# Designing a minibinder for an archaeal SpoVT-AbrB domain protein

A tryptophan, the only one in our target, lies in a strand at the site we want to cover, amid a mix of greasy and charged side chains. The target is a SpoVT-AbrB domain-containing protein from Candidatus Diapherotrites, or possibly one domain of it.

Here is the target: MDSTNLKIDSKGRIMLPKSFRESLGIKTGENLCLELDKTNERLLLFPIEKTGRKLLITLKDVSGSLSKVARILADNHVDLIYTESRSVKRKKEAVWIVVADFSNADLNKIKKDLKKDKDIIKVSFEKMN

And here is our 84-residue starting binder: MIDIKIKLIKEFINKDGQEVFEFDVEVKKGDKVAKYFATLTFKDGEFVKLALLEIIKFEGQYPVAPELYKKLEELIEEISEELN

Predicted starting complex, target first:
């Protein structure tokens, strides 16, 4: 695990180390997503393409549901960057949030493939904002 | 063949009293390697959240391995049994 200490300046800025930027392929002018995890007292920072989108899936919380959705996304050539699955009610309902690059994928086909499955309740795409 | 290695690296209780398990994940397929950071969160022994962050992509644009999610679902059940 690579780690380093950073100082925050009077304007609230930090400098991403050159070696970390090179390891992630981050270049000047590229977009980064910054997520605040207040409960765990952490910041998550990850690169994202301008074509990145958020896919939200409401599904039955049954065994195999995540792996089934992952297969559909893989078959549609979706490049997953960050995913989060939350149980809303155990054994009833879960929400899966997928932040991904869909540039090699057909969004309408993905919706169609997902909606064929009776365990999938709701599918929507959102802009990264 | 896909080879999946999941290593527990940290375990703690967060501000909401939830049990948090953090893992380094490595997925190999032939010469290609992907690495992920996975977080499983439980409250009173019940699963709450799975978060998965891709750290290193397979060379080229390679879709996520569904086998990883199957293994993570199995790990959720294993930890749930240990907590109850």
């Amino acid at each position: 695990m690579d780690s380093t200490n950073l100082k925050i300046d009077s304007k609230g800025r930090i400098m991403l180390p050159k070696s970390f930027r090179e390891s992630l392929g981050i270049k000047t002018g590229e977009n980064l997503c910054l997520e605040l995890d207040k409960t765990n007292e952490r910041l998550l920072l990850f690169p994202i393409e301008k074509t990145g989108r958020k896919l939200l899936i409401t599904l039955k919380d049954v065994s195999g549901s995540l792996s089934k959705v992952a297969r559909i996304l893989a078959d549609n050539h979706v490049d997953l960057i960050y995913t989060e699955s939350r149980s809303v009610k155990r054994k009833k309902e879960a929400v899966w949030i997928v932040v991904a690059d869909f540039s090699n994928a057909d969004l309408n086909k993905i919706k169609k493939d997902l909606k064929k499955d009776k365990d999938i309740i709701k599918v929507s795409f959102e802009k990264m904002n | 063949m896909i080879d999946i290695k999941i290593k527990l690296i940290k375990e703690f209780i967060n501000k909401d009293g939830q049990e948090v398990f953090e893992f380094d994940v490595e997925v190999k397929k032939g010469d290609k390697v992907a690495k992920y950071f996975a977080t499983l969160t439980f409250k009173d022994g019940e699963f709450v959240k799975l978060a998965l962050l891709e750290i290193i992509k397979f060379e080229g644009q390679y879709p996520v391995a569904p086998e990883l999610y199957k293994k993570l679902e199995e790990l959720i059940e294993e930890i749930s049994e240990e907590l109850n």

Every structure and binding verdict you will meet comes from prediction, not measurement.

The binder's fourth strand pairs with the target's strand from I81 to S87. Its helix rests against the target helix carrying L66 and A70, and its first two strands reach the target's T39 to R42. Each candidate makes several swaps in the reference, the best binder so far. Swaps carry forward only when their candidate becomes the reference.

## Candidate 1

Swapped into the reference, L50N/L53V/P66A impairs predicted binding. On the fourth strand, N50 adds a hydrogen bond to target S85, but the shorter V53 loses target F46. In the helix, A66 keeps target R71 and gives up A70 and A74. Thinner packing probably outweighs the new bond.

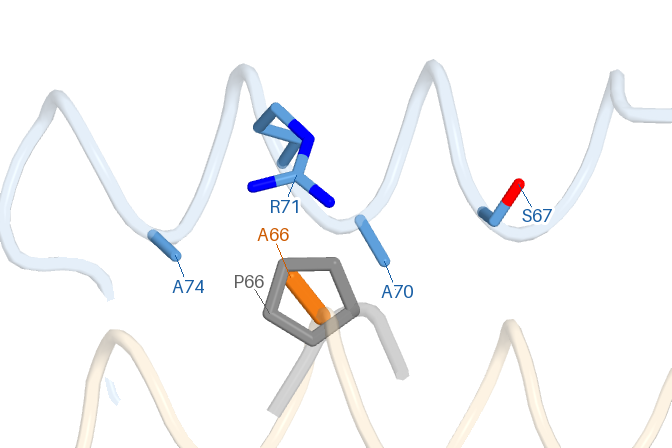
P66A near target A70, R71 and A74, with the old side chain gray, the new one orange and target residues blue. Each close-up shows one of several predicted models, with close polar atoms joined by dashes; some don't hold up in repeat predictions, and the text doesn't count them.

## Candidate 2

When introduced into this binder, E22D/Y69W/E73L weakens modelled binding. D22, on the second strand, retains the salt bridge to target R42. In the helix, W69 loses tyrosine's hydrogen bond to target T83, and L73 cannot make glutamate's bonds to the backbone of target G64 through L66. Either loss could matter.

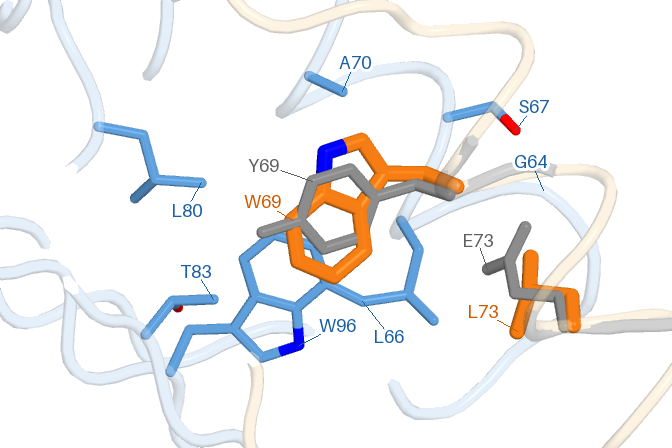
Y69W and E73L among target G64, L66, T83 and W96.

## Candidate 3

Consider N14S/L52Y/L53W/K70T, which is predicted to worsen binding. S14, on the first strand, loses the hydrogen bond to target N40. Y52 adds packing on target T83, W53 trades target F46 for L44, and position 70 stays marginal. Larger aromatics bring no evident rescue.

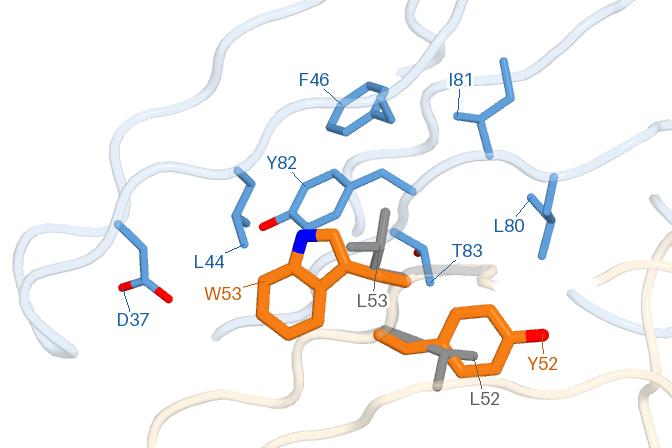
L53W and L52Y beside target L44, F46, Y82 and T83.

## Candidate 4

Predicted affinity after V48W/L52I/L53M/E54I is reduced. These fourth-strand swaps preserve the backbone pairing, M53 adds target L44, and I54 removes a negative charge near target D79. That all sounds helpful. Elsewhere, binder F12 and D16 lose touch with target R42 and T39, respectively, but the contacts offer no clear explanation.

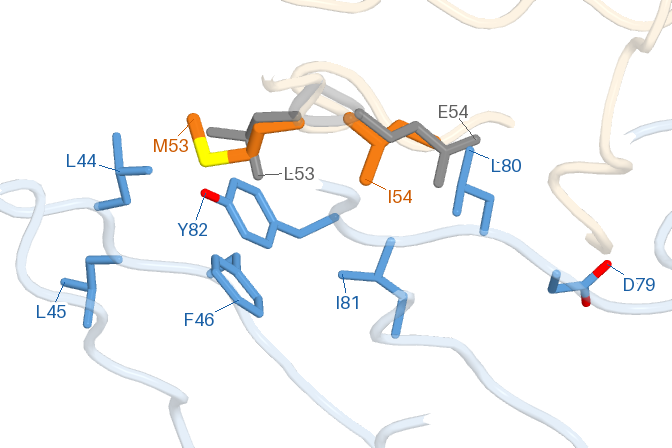
L53M and E54I near target L44, F46, D79 and I81.

## Candidate 5

The binder is altered by E22D/A51S/E54Q/Y69I. Its modelled grip tightens, and this becomes the reference. Q54 replaces a like-charge encounter with target D79 by a hydrogen bond, a plausible gain. S51 adds packing on target E84, and D22 keeps its salt bridge. I69 touches less than tyrosine did, but still covers target L66, S67 and A70. No swap can claim the credit alone.

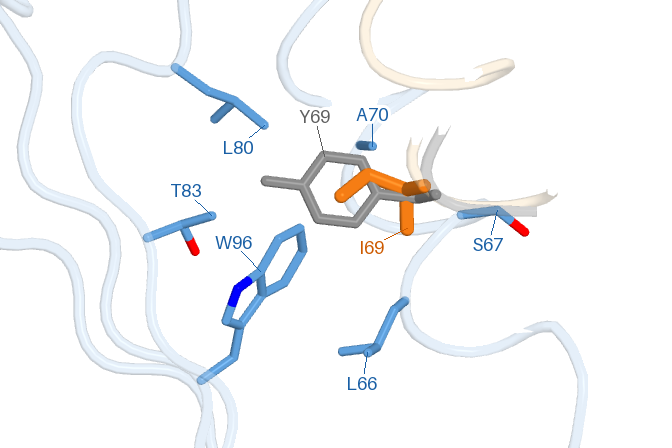
Y69I facing target L66, S67, A70 and W96.

## Candidate 6

Now, when it comes to D16E/K49R/E81K, predicted binding gets better, and we have a new reference. Lysine at 49, on the fourth strand, formed a salt bridge with target D37. Arginine's broad charged tip bridges both D37 and E84, which may explain the gain despite the positive R86 nearby. Binder E16 still rests on target T39, and binder K81 makes no lasting contact.

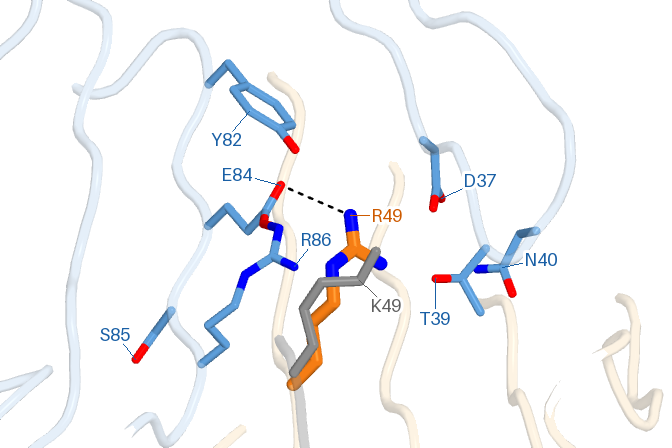
K49R amid target D37, E84 and R86.

## Candidate 7

Swapped into the reference, T41V/S51T/Q54F/P63N severely impairs predicted binding. F54 packs on target L80 and I81 but cannot replace glutamine's side-chain hydrogen bonds to D79 and L80. In the loop before the helix, N63 leaves target D79, and neighboring Y62 loses target A74 and D75. Positions 41 and 51 change little, so I suspect the disturbance around D79.

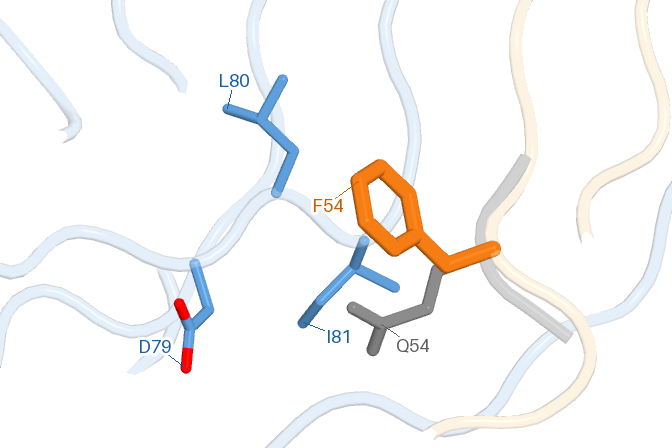
Q54F beside target D79, L80 and I81.

## Candidate 8

When introduced into this binder, K15H/Y36N/E46Y/P63L greatly weakens modelled binding. H15, in a loop, gains hydrogen bonds to target T39 and E41, while position 36 hardly participates. But Y46 forfeits the salt bridge to target R90, and L63 loses proline's packing on target A74 and D79. Those losses probably dominate.

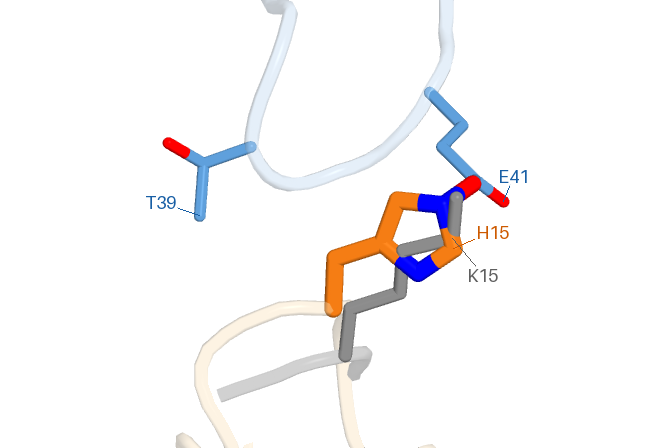
K15H next to target T39 and E41.

## Candidate 9

Consider F12W/D24N/Q61T, which is predicted to worsen binding sharply. W12, on the first strand, packs on target N40 as phenylalanine did, and the other sites have little or no contact. Some contacts fade elsewhere, including binder N14's packing on target T39, but they hardly explain a drop this large.

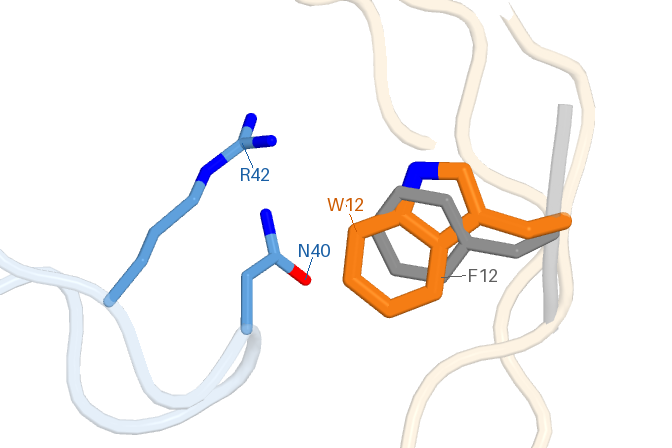
F12W near target N40 and R42.

## Candidate 10

Predicted affinity after F12Y/P63E/A65L is lower. Y12 trades packing on target N40 for a hydrogen bond to R42, and L65, in the helix, adds target A70 and L73. However, E63 loses steady contact, and binder Q54 loses its bond to target D79. Proline's rigid ring may help hold this loop in place.

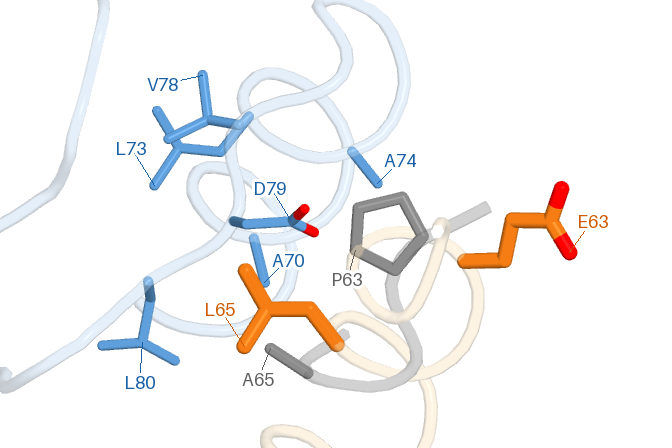
A65L and P63E near target A70, L73, A74 and D79.

## Candidate 11

The binder is altered by L50I/P66S/E73P. Its modelled grip loosens greatly. I50 adds packing on target S85, but S66 loses target R71 and A74. P73 abandons glutamate's hydrogen bonds to target G64, L66 and S67. Those backbone partners suit a carboxylate, and a proline in mid-helix may also distort the binder.

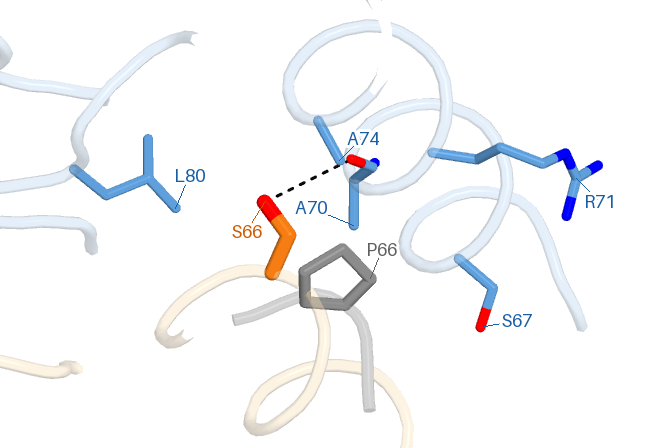
P66S opposite target A70, R71 and A74.

## Candidate 12

Now, when it comes to Q18E/L40I/Q54R/I69E, predicted binding gets much worse. Positions 18 and 40 stay peripheral, and R54 even makes a salt bridge with target D79. But E69 loses target L66 and puts a charge beside W96, a poor match for such greasy surroundings. Binder R49 also loses its salt bridges.

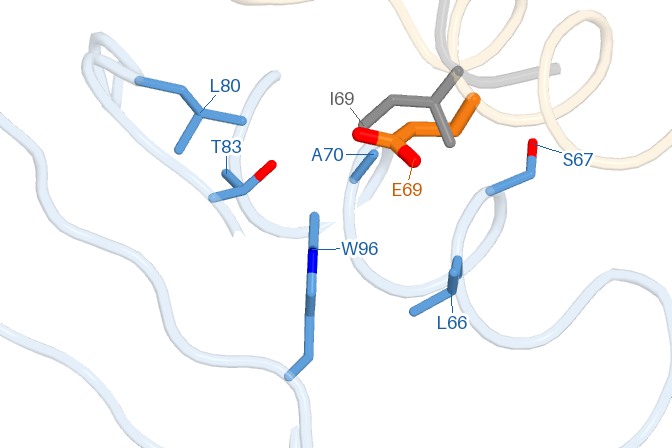
I69E among target L66, S67 and W96.

## Candidate 13

Swapped into the reference, F12Y/E46L/F58L impairs predicted binding. Y12 only grazes target N40 and R42, and loop position 58 remains out of contact. L46, on the fourth strand, packs against target R90 but cannot pair with its charge, a likely cost.

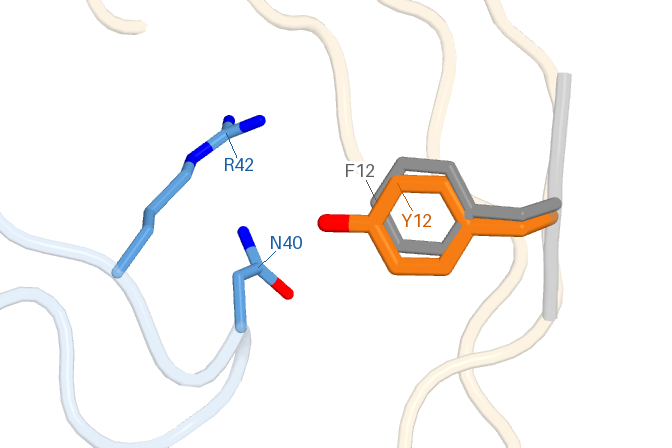
F12Y beside target N40 and R42.

## Candidate 14

When introduced into this binder, D24N/P63K/I69Y greatly weakens modelled binding. Tyrosine regains its hydrogen bond to target T83 and its broad packing, so touching more is no guarantee. K63 trades target A74 for V78, binder Q54 loses its bond to D79, and N24 stays out of contact. The loop swap could be as responsible as the tyrosine.

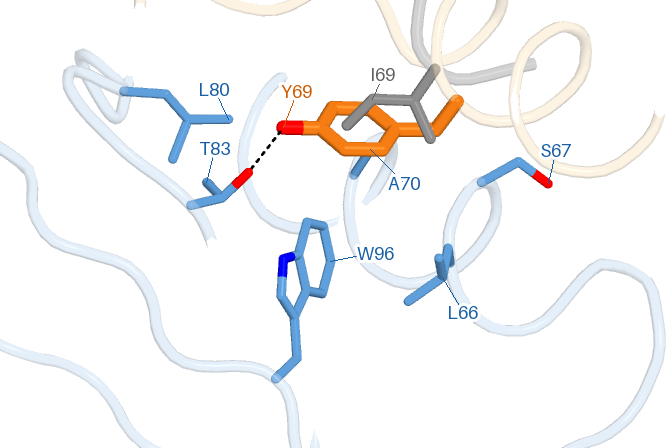
I69Y facing target L66, L80, T83 and W96.

## Candidate 15

Consider K15R/I69G/K70F, which is predicted to worsen binding sharply. R15 gains a salt bridge to target E41, and F70 a backbone hydrogen bond to S67. But G69, with no side chain, leaves target W96 and merely brushes L66 and S67. It probably opens a gap and loosens the helix.

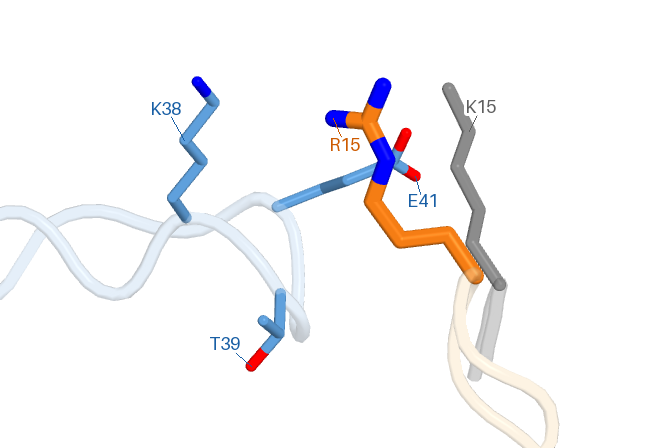
K15R near target T39 and E41.

## Candidate 16

Predicted affinity after R49K/L52D/E73D is greatly reduced. K49 makes neither of arginine's salt bridges, yet remains near the positive target R86. D52 adds a hydrogen bond to target T83. D73 keeps glutamate's charge but loses its hydrogen bonds, which suggests that reach matters here.

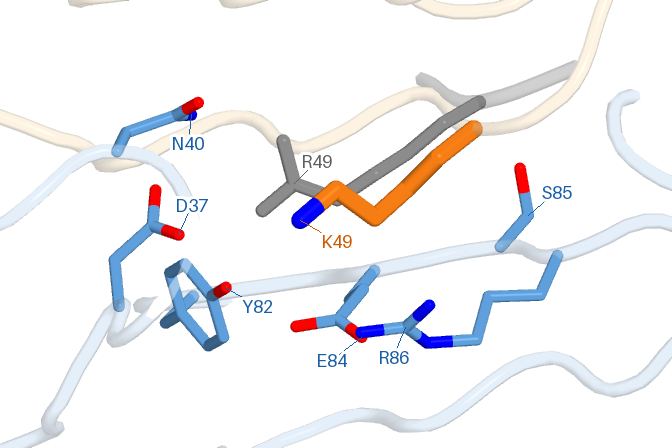
R49K between target D37, E84 and R86.

## Candidate 17

The binder is altered by N14S/Y36F/E46F. Its modelled grip becomes much looser. S14 again loses the hydrogen bond to target N40, and the binder's new F46 packs on target R90 without a salt bridge. Position 36 had little contact to lose, so the missing polar pairs are the likelier cause.

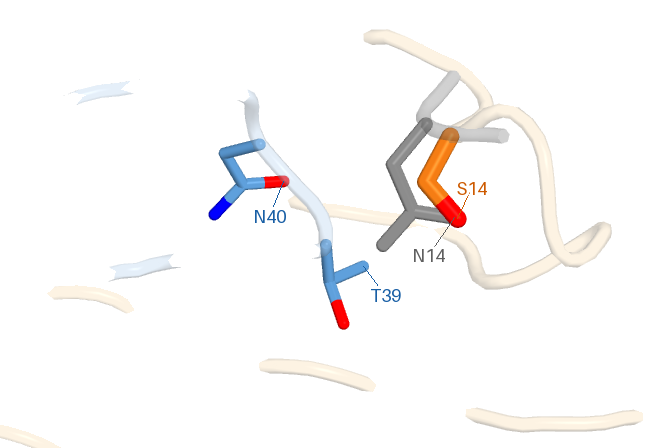
N14S next to target T39 and N40.

## Candidate 18

Now, when it comes to Q18Y/T39Y/R49S/Q54L, predicted binding gets far worse. Y18 packs on target T39, while the binder's own position 39, on the third strand, trades its hydrogen bond to target R42 for one to D37 and wide packing. But S49 loses the salt bridges, and L54 loses glutamine's side-chain bonds. Extra bulk apparently cannot compensate.

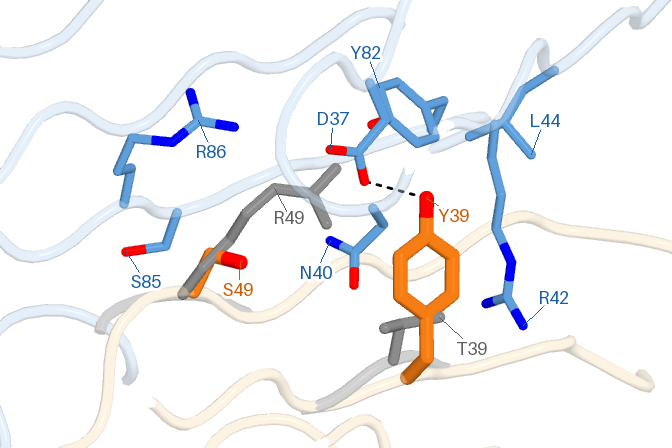
R49S and T39Y near target D37, N40, R42 and R86.

## Candidate 19

Swapped into the reference, I9V/T39N/E67Q impairs predicted binding. V9 and Q67 give up only glancing contacts with target M1 and R71. N39 loses threonine's hydrogen bond to target R42, the most direct suspect, though binder Y62 also loses its bond to target D75.

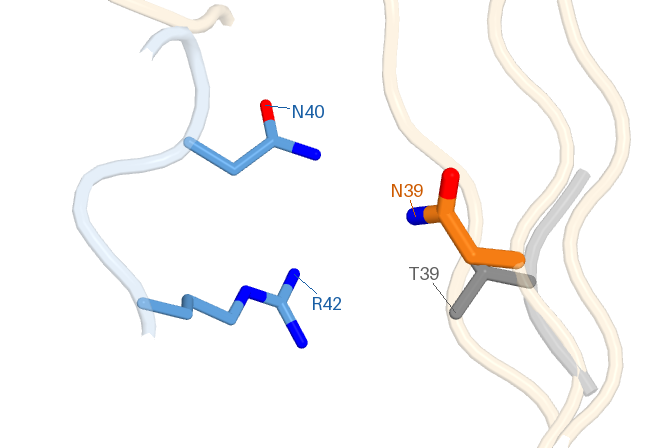
T39N beside target N40 and R42.

## What the predictions favor

The best design is candidate 6, which carries D16E/E22D/K49R/A51S/E54Q/Y69I/E81K. It is predicted to bind far better than the start, with a confidently modelled interface.

Its sequence is: MIDIKIKLIKEFINKEGQEVFDFDVEVKKGDKVAKYFATLTFKDGEFVRLSLLQIIKFEGQYPVAPELIKKLEELIEEISKELN

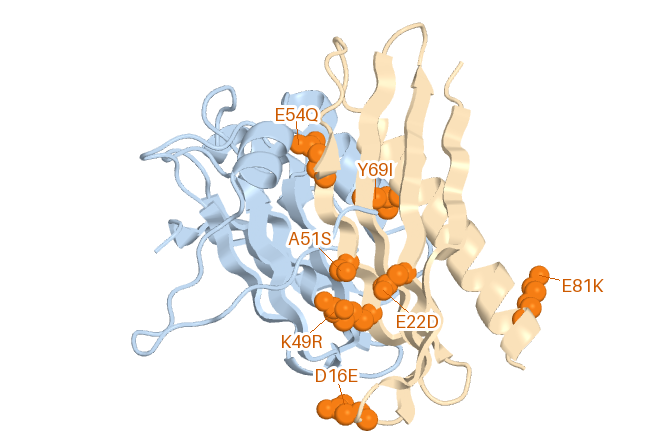
The final complex, with the target pale blue, the binder pale orange and side chains that differ from the start as orange spheres.

Because the swaps come in groups, each preference is an inference. The predictions favor a binder strand paired with target I81 to S87 and lined with suitable partners: E46 for target R90, R49 for D37 and E84, L53 for F46 and Y82, and a neutral, polar Q54 for D79.

In the binder's loop and helix, they favor Y62 and P63 against target A74, P66 on the target helix, a medium-sized hydrophobic I69 against L66 and W96, and a full-length E73 reaching the backbone near G64. On the other flank, they favor binder F12 and N14 at target N40, with D22 and T39 holding target R42.

The predictions argue against trading these polar partners for greasy bulk, replacing the prolines at 63 and 66, shortening or removing the acid at 73, and putting a charge or glycine at 69.